Student: What surface of the target does this nanobody cover? The target is the tellurite resistance protein TehB from Pseudomonadota, perhaps one domain of it. Here are the two starting sequences, numbered straight along each chain rather than by an antibody scheme.
Target: MFLQAETIPGLIDNMQRCTKPGGYNLIVAAMNTEDYPCNVGFPFAFKNRELSGYYAGWEQLKYNEDVGELHRTDAQGNRIKLRFATLLARKPA
Starting nanobody: EVQLVESGGGLVQAGGSLRLSCVASGITDRDSLMAWYRQPPGNERDWVATIRNGKTTYADSVKGRFTVSRDNAKNTLYLQMNSLEPEDTATYYCWDFGLQIWGQGTLVTVSS

Predicted starting complex, target first:
């Protein structure tokens, strides 16, 4: 399954449209950032603040880009670290 | 039939400026989320900036150099690009969440 970058705005919009006023979206997604580049072949990864930007106008109860670890290791044997965008947002009434 | 049409691209030297426009050819939702993306040669389409109701968000690589704005009376989304660098070379696309359509793109080439 391959998600092209150009399909992501449509996917987010569909999630937003399908949410009732006052309802919530919860998203956790891998990021590709300058300090933690994503080299693990994920079909898509968000840039800094990209996901938060898609939810402009929603009440963003939680948004962070904290560093997490994959269970995979790099060529040097270190656990692979990525930032993850975590968003909890409530649709305006 | 509603279309988004990007324009304003061209060849510019590093350090220069360009202003891109994205014009909607029909009725649009003035509260919709709109965004600019770019696709560098041989690469995937990349998010640049988002705007809704005057709230703007920018990718780190363009923050401070690019400004997105919207003129609802003209159904036009703008991207002012200053201090252009060769790494900004790409086809620039707009997206309107309310219309769920892409424009055809406008090519920006930044020479050193």
């Amino acid at each position: 399954m391959f998600l092209q970058a150009e399909t992501i705005p449509g996917l987010i919009d569909n999630m937003q449209r399908c949410t009732k006023p006052g309802g919530y979206n919860l998203i956790v997604a891998a990021m590709n950032t300058e300090d933690y580049p994503c080299n693990v072949g994920f079909p898509f990864a968000f840039k800094n603040r990209e996901l938060s930007g898609y939810y402009a106008g929603w009440e963003q109860l939680k948004y962070n880009e904290d560093v997490g670890e994959l269970h995979r290791t790099d060529a040097q044997g270190n656990r692979i670290k990525l930032r993850f965008a975590t968003l909890l947002a409530r649709k305006p009434a | 039939e509603v279309q988004l049409v990007e324009s304003g691209g061209g060849l510019v030297q590093a350090g220069g400026s360009l202003r891109l426009s994205c014009v909607a050819s029909g009725i649009t939702d003035r509260d919709s989320l709109m965004a600019w993306y770019r696709q560098p040669p041989g690469n995937e389409r990349d998010w640049v900036a988002t705007i809704r109701n005057g709230k703007t968000t920018y990718a780190d690589s363009v923050k401070g150099r690019f400004t997105v704005s919207r003129d609802n009376a003209k159904n036009t989304l703008y991207l002012q690009m200053n201090s252009l660098e060769p790494e900004d070379t790409a086809t620039y696309y707009c997206w309107d969440f309310g219309l769920q359509i892409w424009g055809q793109g406008t090519l920006v080439t930044v020479s050193s």

Tutor: It covers a helical stretch from the target's Pro9 to Arg17, plus the neighboring segment from Lys47 to Trp58. That surface mixes greasy patches around Pro9, Ile12 and Tyr54 with charges at Asp13, Arg17, Lys47, Arg49 and Glu50, and exposed backbone near Gly53 and Ala56. The binder's CDR3 faces the helix, while CDR2 lies along the second segment. Everything here, structures and binding effects alike, is computed; none of these nanobodies has been made or tested.

Student: The first trial works in CDR2, with Arg52Thr + Tyr58Phe. How does it do?

Tutor: It is a far poorer predicted binder, so the parent stays. In the parent, the binder's Arg52 side chain hydrogen-bonds to the backbone of the target's Ala56, and Tyr58 uses its own backbone to bond Arg49. The model finds no trustworthy placement for the double variant. Thr is much shorter than Arg, which probably costs the Ala56 bond, but the two replacements are not separated.

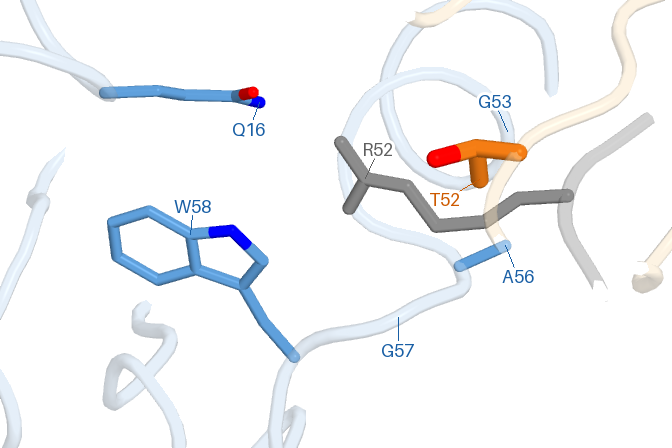
Arg52Thr, with the old side chain in gray, the new one in orange and target residues Gln16, Gly53, Ala56, Gly57 and Trp58 in blue. In every panel, a dashed line is a polar contact in that particular model; the text goes by what most predictions agree on, which may be fewer bonds.

Student: Next, Thr57Tyr in CDR2 + Gln100Asn in CDR3. Is a larger ring at 57 welcome?

Tutor: The calculation strongly disfavors this pair, and the parent is kept. Thr57 rests on the target's Arg49 and Gly53, while Gln100 hydrogen-bonds to Asp13 and Asn14. Neither new contact can be read reliably. Both size changes may hurt: Tyr is far bulkier than Thr, and Asn is shorter than Gln.

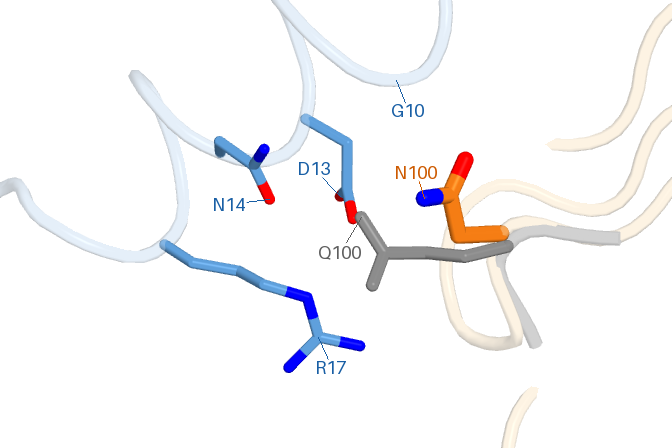
Gln100Asn, laid onto the earlier design's pose, near target residues Gly10, Asp13, Asn14 and Arg17.

Student: The third trial replaces three residues: Leu33Pro in CDR1 + Phe97His + Gln100Gly in CDR3.

Tutor: This is another far poorer predicted binder, and the parent is unchanged. Leu33 touches the target's Tyr54, Phe97 lies against Pro9, Ile12, Asp13 and Tyr54, and Gln100 bonds Asp13 and Asn14. The triple variant has no dependable pose. Gly has no side chain with which to replace the Gln bonds, a likely loss, though the blame can't be divided among the three.

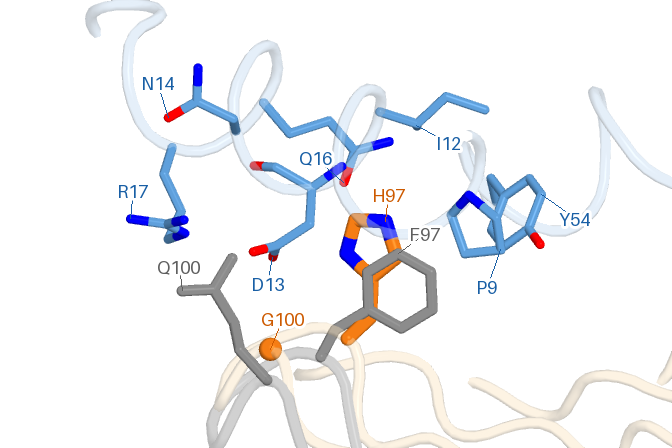
Phe97His and Gln100Gly near target residues Pro9, Ile12, Asp13, Asn14, Gln16, Arg17 and Tyr54.

Student: Now Thr57Val + Phe97Met, one in CDR2 and one in CDR3.

Tutor: It is a far better predicted binder and becomes the parent. Val57 now sits against the target's Ser52, Gly53 and Ala56, while Met97 keeps Ile12, Asp13 and Tyr54 but gives up Pro9. The whole pose shifts: the binder's Tyr37 gains a hydrogen bond to Glu50, and Arg52 gains one to Gln16. A nonpolar Val probably suits the Gly53 and Ala56 patch better than Thr, but the gain belongs to the pair.

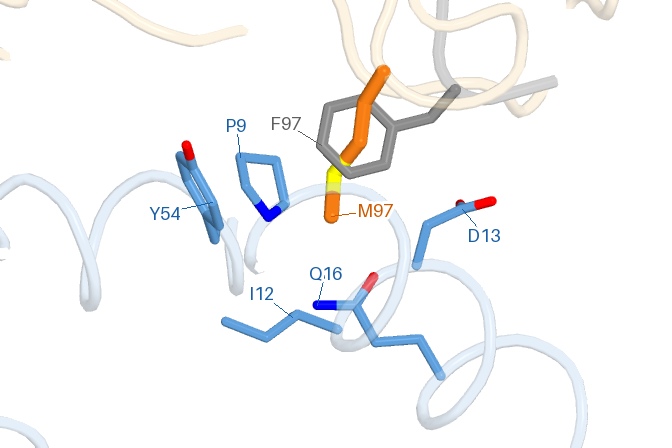
Phe97Met near target residues Pro9, Ile12, Asp13, Gln16 and Tyr54.

Student: From that parent, the trial is Thr28Ile in CDR1 + Met97Phe + Gln100Gly in CDR3. Does Phe97 work in the new pose?

Tutor: The combination is disfavored by a wide margin, so Val57 and Met97 stay. Residue 28 has no steady contact before or after. Phe97 recovers the target's Pro9 but loses Ile12, and the binder's Trp95 loses Tyr54. Gln100 had only a slight touch on Pro9 and Gly10, which Gly gives up. These modest shifts don't account for so large a drop.

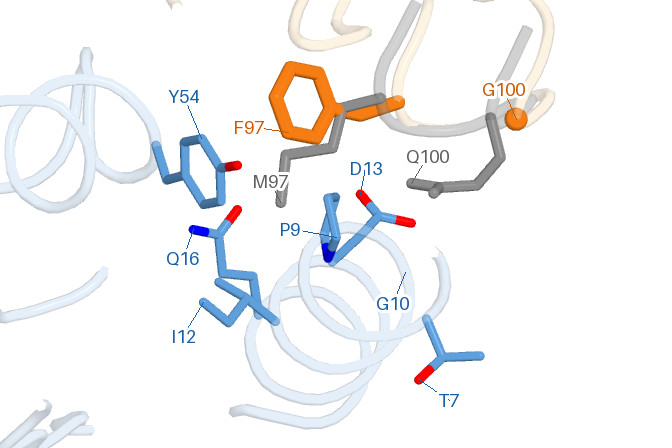
Met97Phe and Gln100Gly near target residues Thr7, Pro9, Gly10, Ile12, Asp13, Gln16 and Tyr54.

Student: What about Val57Thr + Met97Phe + Gln100Ser? That restores two starting residues and adds a small polar one.

Tutor: It is a far poorer predicted binder, and the parent holds. Thr57 moves off the target's Ser52, Gly53 and Ala56 and onto Arg49. Phe97 regains Pro9, and Ser100 hydrogen-bonds to Asp13 and Arg17. Yet the pose shifts, and the bonds from the binder's Tyr37 to Glu50 and from Arg52 to Gln16 vanish. The new Ser bonds evidently don't make up for what the trio loses.

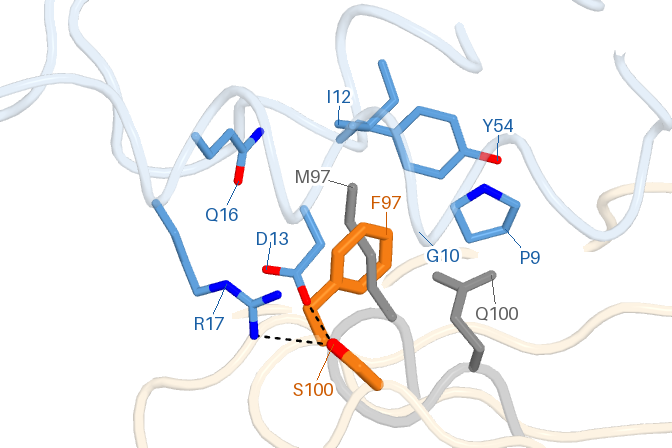
Met97Phe and Gln100Ser near target residues Pro9, Gly10, Ile12, Asp13, Gln16, Arg17 and Tyr54.

Student: Arg52Tyr + Gly98His comes next. Could an aromatic ring stand in for Arg52?

Tutor: Not in the calculation, which ranks the pair far below the parent; nothing carries over. Arg52 had bonded the target's Gln16 and the backbone of Ala56, whereas Tyr52 only lies against Gly57. At 98, both Gly and His make only weak contact near Asp13. The lost Arg bonds are the likelier cause, though His98 isn't cleared.

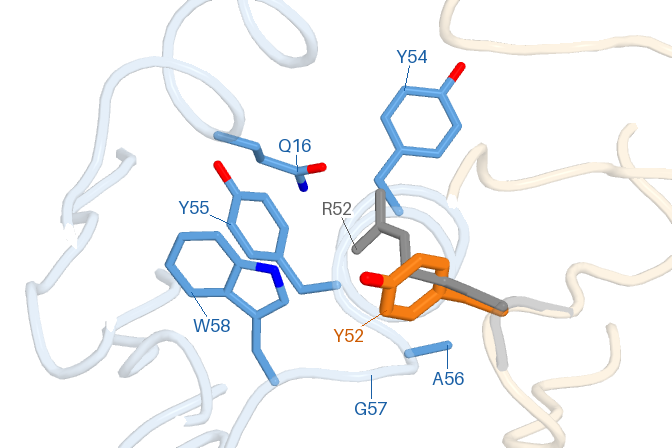
Arg52Tyr near target residues Gln16, Tyr54, Tyr55, Ala56, Gly57 and Trp58.

Student: Then two CDR1 replacements, Asp29Val + Leu33Ile.

Tutor: This one is a poorer predicted binder, by a plain rather than a large margin, and the parent remains. Residue 29 has no steady contact in either version, and Ile33 still touches the target's Tyr54 as Leu33 did. The binder's Gln100 even gains contact with Pro9. The contacts don't explain the decline.

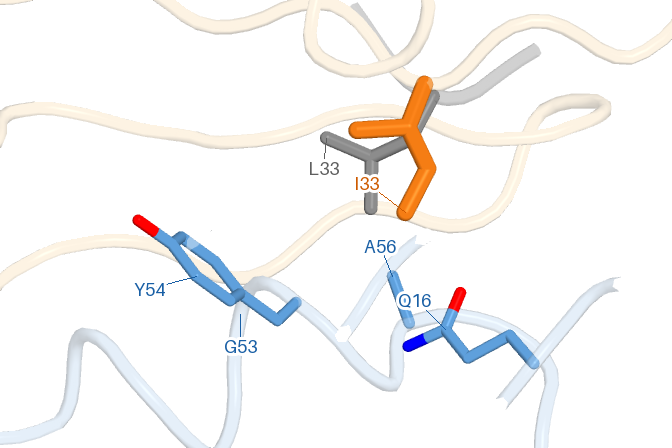
Leu33Ile near target residues Gln16, Gly53, Tyr54 and Ala56.

Student: The following trial is Thr28Ile + Val57Ile + Gly98Arg, across all three CDRs.

Tutor: The calculation favors it, plainly though not hugely, and it becomes the parent. Ile57 keeps the target's Gly53 and Ala56 but drops Ser52. Arg98 forms a salt bridge with Asp13, despite sitting close to the like-charged Arg17. The binder's Arg52 also gains a bond to the backbone of Tyr54. Opposite charges at 98 and Asp13 may help, but the three replacements aren't separated, and Ile28 touches nothing steadily.

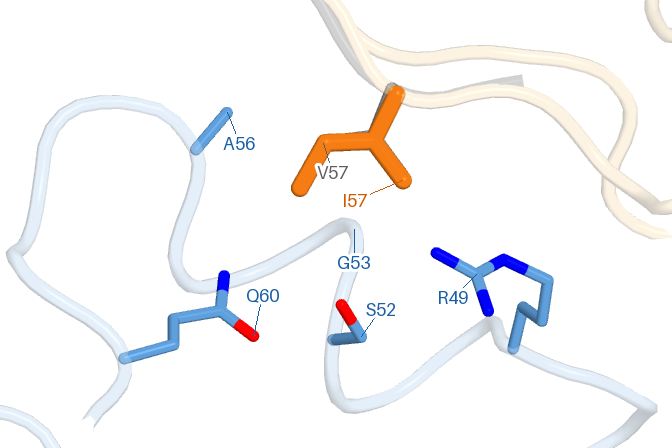
Val57Ile near target residues Arg49, Ser52, Gly53, Ala56 and Gln60.

Student: So does Ile57Thr + Arg98Gly undo that?

Tutor: It is a far poorer predicted binder, and the parent keeps Ile57 and Arg98. Thr57 retains the target's Gly53 but loses Ala56. Gly98 gives up the salt bridge with Asp13, and the binder's Arg52 loses its bond to the backbone of Tyr54. Less nonpolar contact at 57 is one plausible cause, but this trial alone can't weigh it against the missing salt bridge.

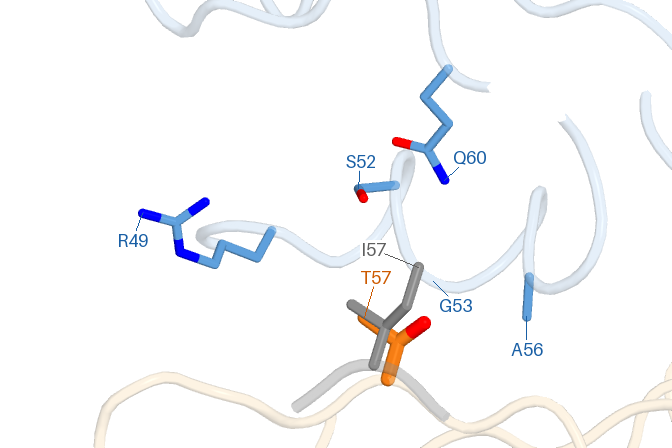
Ile57Thr near target residues Arg49, Ser52, Gly53, Ala56 and Gln60.

Student: Now Leu33Met + Met97Glu + Arg98Asp, which puts two acids side by side in CDR3.

Tutor: The trio is heavily disfavored, and the parent stands. Met97 had rested on the target's Ile12, Asp13 and Tyr54, and Arg98 had paired with Asp13. No reliable pose emerges for the variant. Placing acids where the parent meets an acidic Asp13 probably brings repulsion, though Met33 changes too.

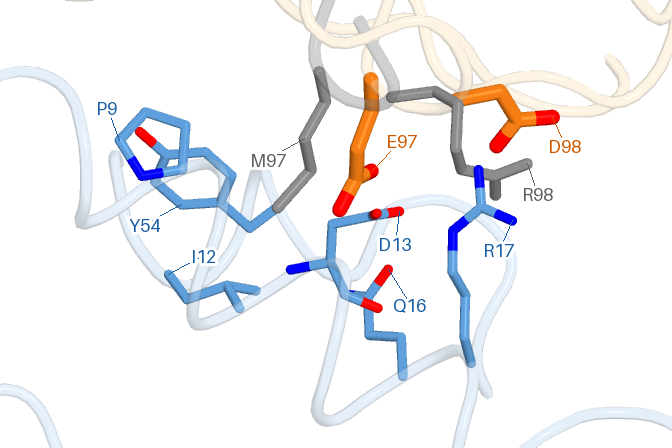
Met97Glu and Arg98Asp near target residues Pro9, Ile12, Asp13, Gln16, Arg17 and Tyr54.

Student: Three CDR2 replacements follow: Thr50His + Arg52Leu + Ile57Val.

Tutor: Together they make a far poorer predicted binder, so none is kept. Thr50 bonds the backbone of the target's Gly53, and Arg52 bonds Gln16 and the backbones of Tyr54 and Ala56. The variant's placement is unreliable. Leu can't form hydrogen bonds through its side chain, so Arg52Leu is a natural suspect. Val57 served well in an earlier parent, but its share here is unknown.

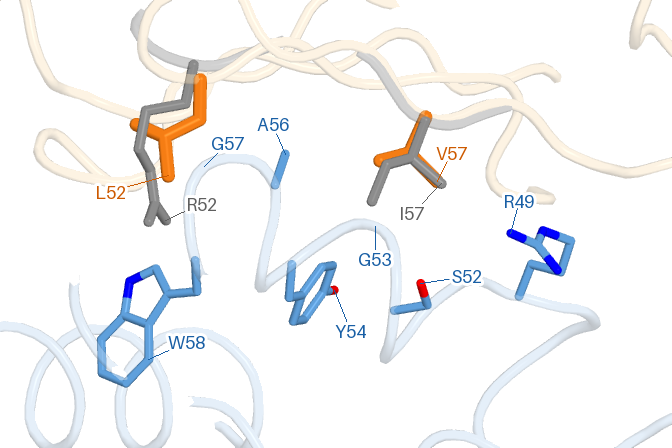
Arg52Leu and Ile57Val, laid onto the earlier design's pose, near target residues Arg49, Ser52, Gly53, Tyr54, Ala56, Gly57 and Trp58.

Student: Asp31Asn in CDR1 + Ile57Thr is a gentler pair. Does it pass?

Tutor: It is a poorer predicted binder, a plain loss but not a severe one, and the parent is retained. Residue 31 has no steady contact either way. Thr57 again keeps the target's Gly53 and loses Ala56, while the binder's Lys55 picks up Ala56. The reduced nonpolar contact at 57 is the likelier reason, with Asn31 not ruled out.

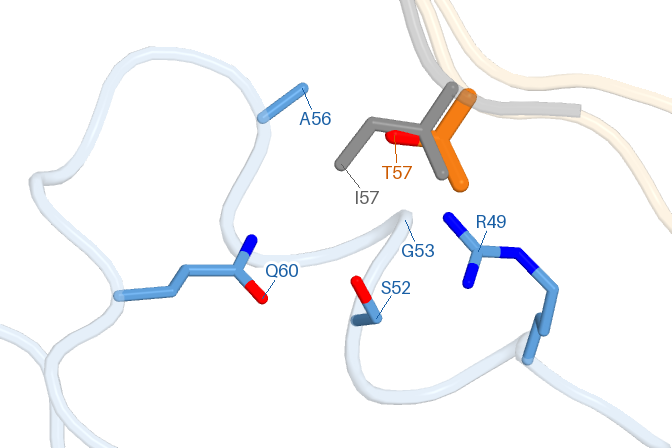
Ile57Thr near target residues Arg49, Ser52, Gly53, Ala56 and Gln60.

Student: How about Leu33Ser + Lys55Arg + Ile57Leu? Leu57 at least stays greasy.

Tutor: Even so, the calculation puts it far below the parent, which carries on. Ser33 loses the target's Tyr54, Leu57 keeps Ala56 but not Gly53, and Arg55 holds Gly57 while adding Ala56. The pose shifts, costing the binder's Tyr37 its bonds to Glu50 and Tyr54. Small, polar Ser is probably a poor partner for Tyr54, but the trial doesn't isolate it.

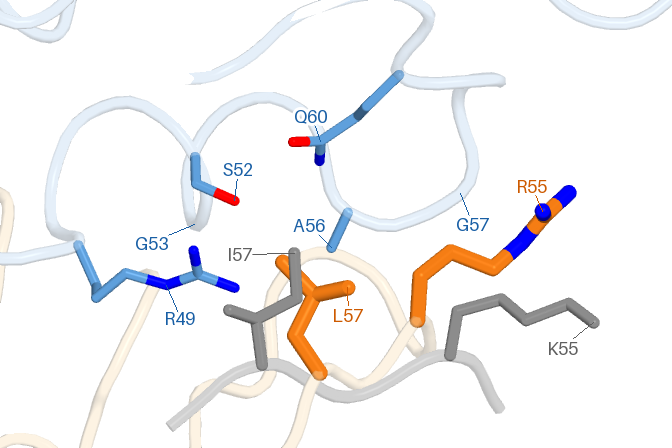
Ile57Leu and Lys55Arg near target residues Arg49, Ser52, Gly53, Ala56, Gly57 and Gln60.

Student: And Thr50Asp + Ile57Asp, two acids in CDR2?

Tutor: That is a far poorer predicted binder, and the parent is untouched. Thr50 and Ile57 both rest on the target's Gly53, with Ile57 also reaching Ala56. The model can't settle on a pose for the variant. A charged Asp is likely a bad substitute for Ile against that small nonpolar patch, although Asp50 may share the blame.

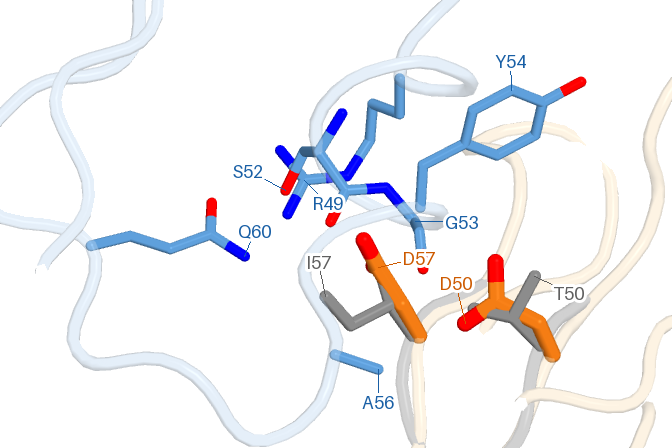
Ile57Asp and Thr50Asp, laid onto the earlier design's pose, near target residues Arg49, Ser52, Gly53, Tyr54, Ala56 and Gln60.

Student: Tyr58Ser + Arg98Gly removes the Arg98 salt bridge again. What happens?

Tutor: Practically nothing: the pair is predicted to bind about as well as the parent, which is kept. Gly98 loses the salt bridge with the target's Asp13, and the binder's Arg52 loses its bond to the Tyr54 backbone. Ser58, however, bonds Arg49 through its own backbone, where Tyr58 had only a faint contact. That may offset the loss, or the salt bridge may matter little.

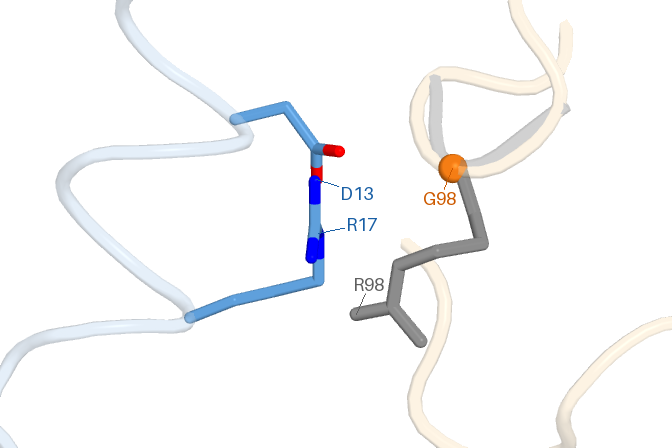
Arg98Gly near target residues Asp13 and Arg17.

Student: Which design finishes best, then?

Tutor: The one from the Thr28Ile + Val57Ile + Gly98Arg trial. It differs from the start by Thr28Ile, Thr57Ile, Phe97Met and Gly98Arg, and is a far better predicted binder than the starting design.
Final nanobody: EVQLVESGGGLVQAGGSLRLSCVASGIIDRDSLMAWYRQPPGNERDWVATIRNGKTIYADSVKGRFTVSRDNAKNTLYLQMNSLEPEDTATYYCWDMRLQIWGQGTLVTVSS

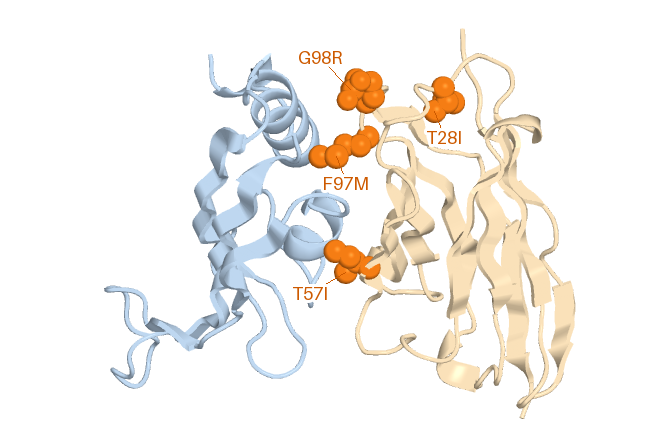
The whole final complex, with the target in pale blue, the binder in pale orange and the side chains that differ from the start as orange spheres.

Student: What does this target want from a binder?

Tutor: At binder position 57, the predictions favor a branched nonpolar side chain, Val or Ile, against the target's Gly53 and Ala56. Every trial that returns Thr there loses, and Tyr, Leu and Asp fail in company with other replacements. At 97 they favor Met beside Ile12, Asp13 and Tyr54; Phe, His and Glu all sit in losing combinations.

Arg52 looks worth keeping for its hydrogen bonds to Gln16 and the Tyr54 and Ala56 backbones, since Thr, Tyr and Leu each appear in far poorer variants. Leu33 against Tyr54, Thr50 on Gly53 and Gln100 near the helix are also best left alone, though no trial tests any of them singly. Position 98 is more forgiving: Arg can pair with Asp13, yet Gly is tolerated alongside Ser58. What the predictions advise against is acid near Asp13, polar or charged side chains at 57, and giving up Arg52.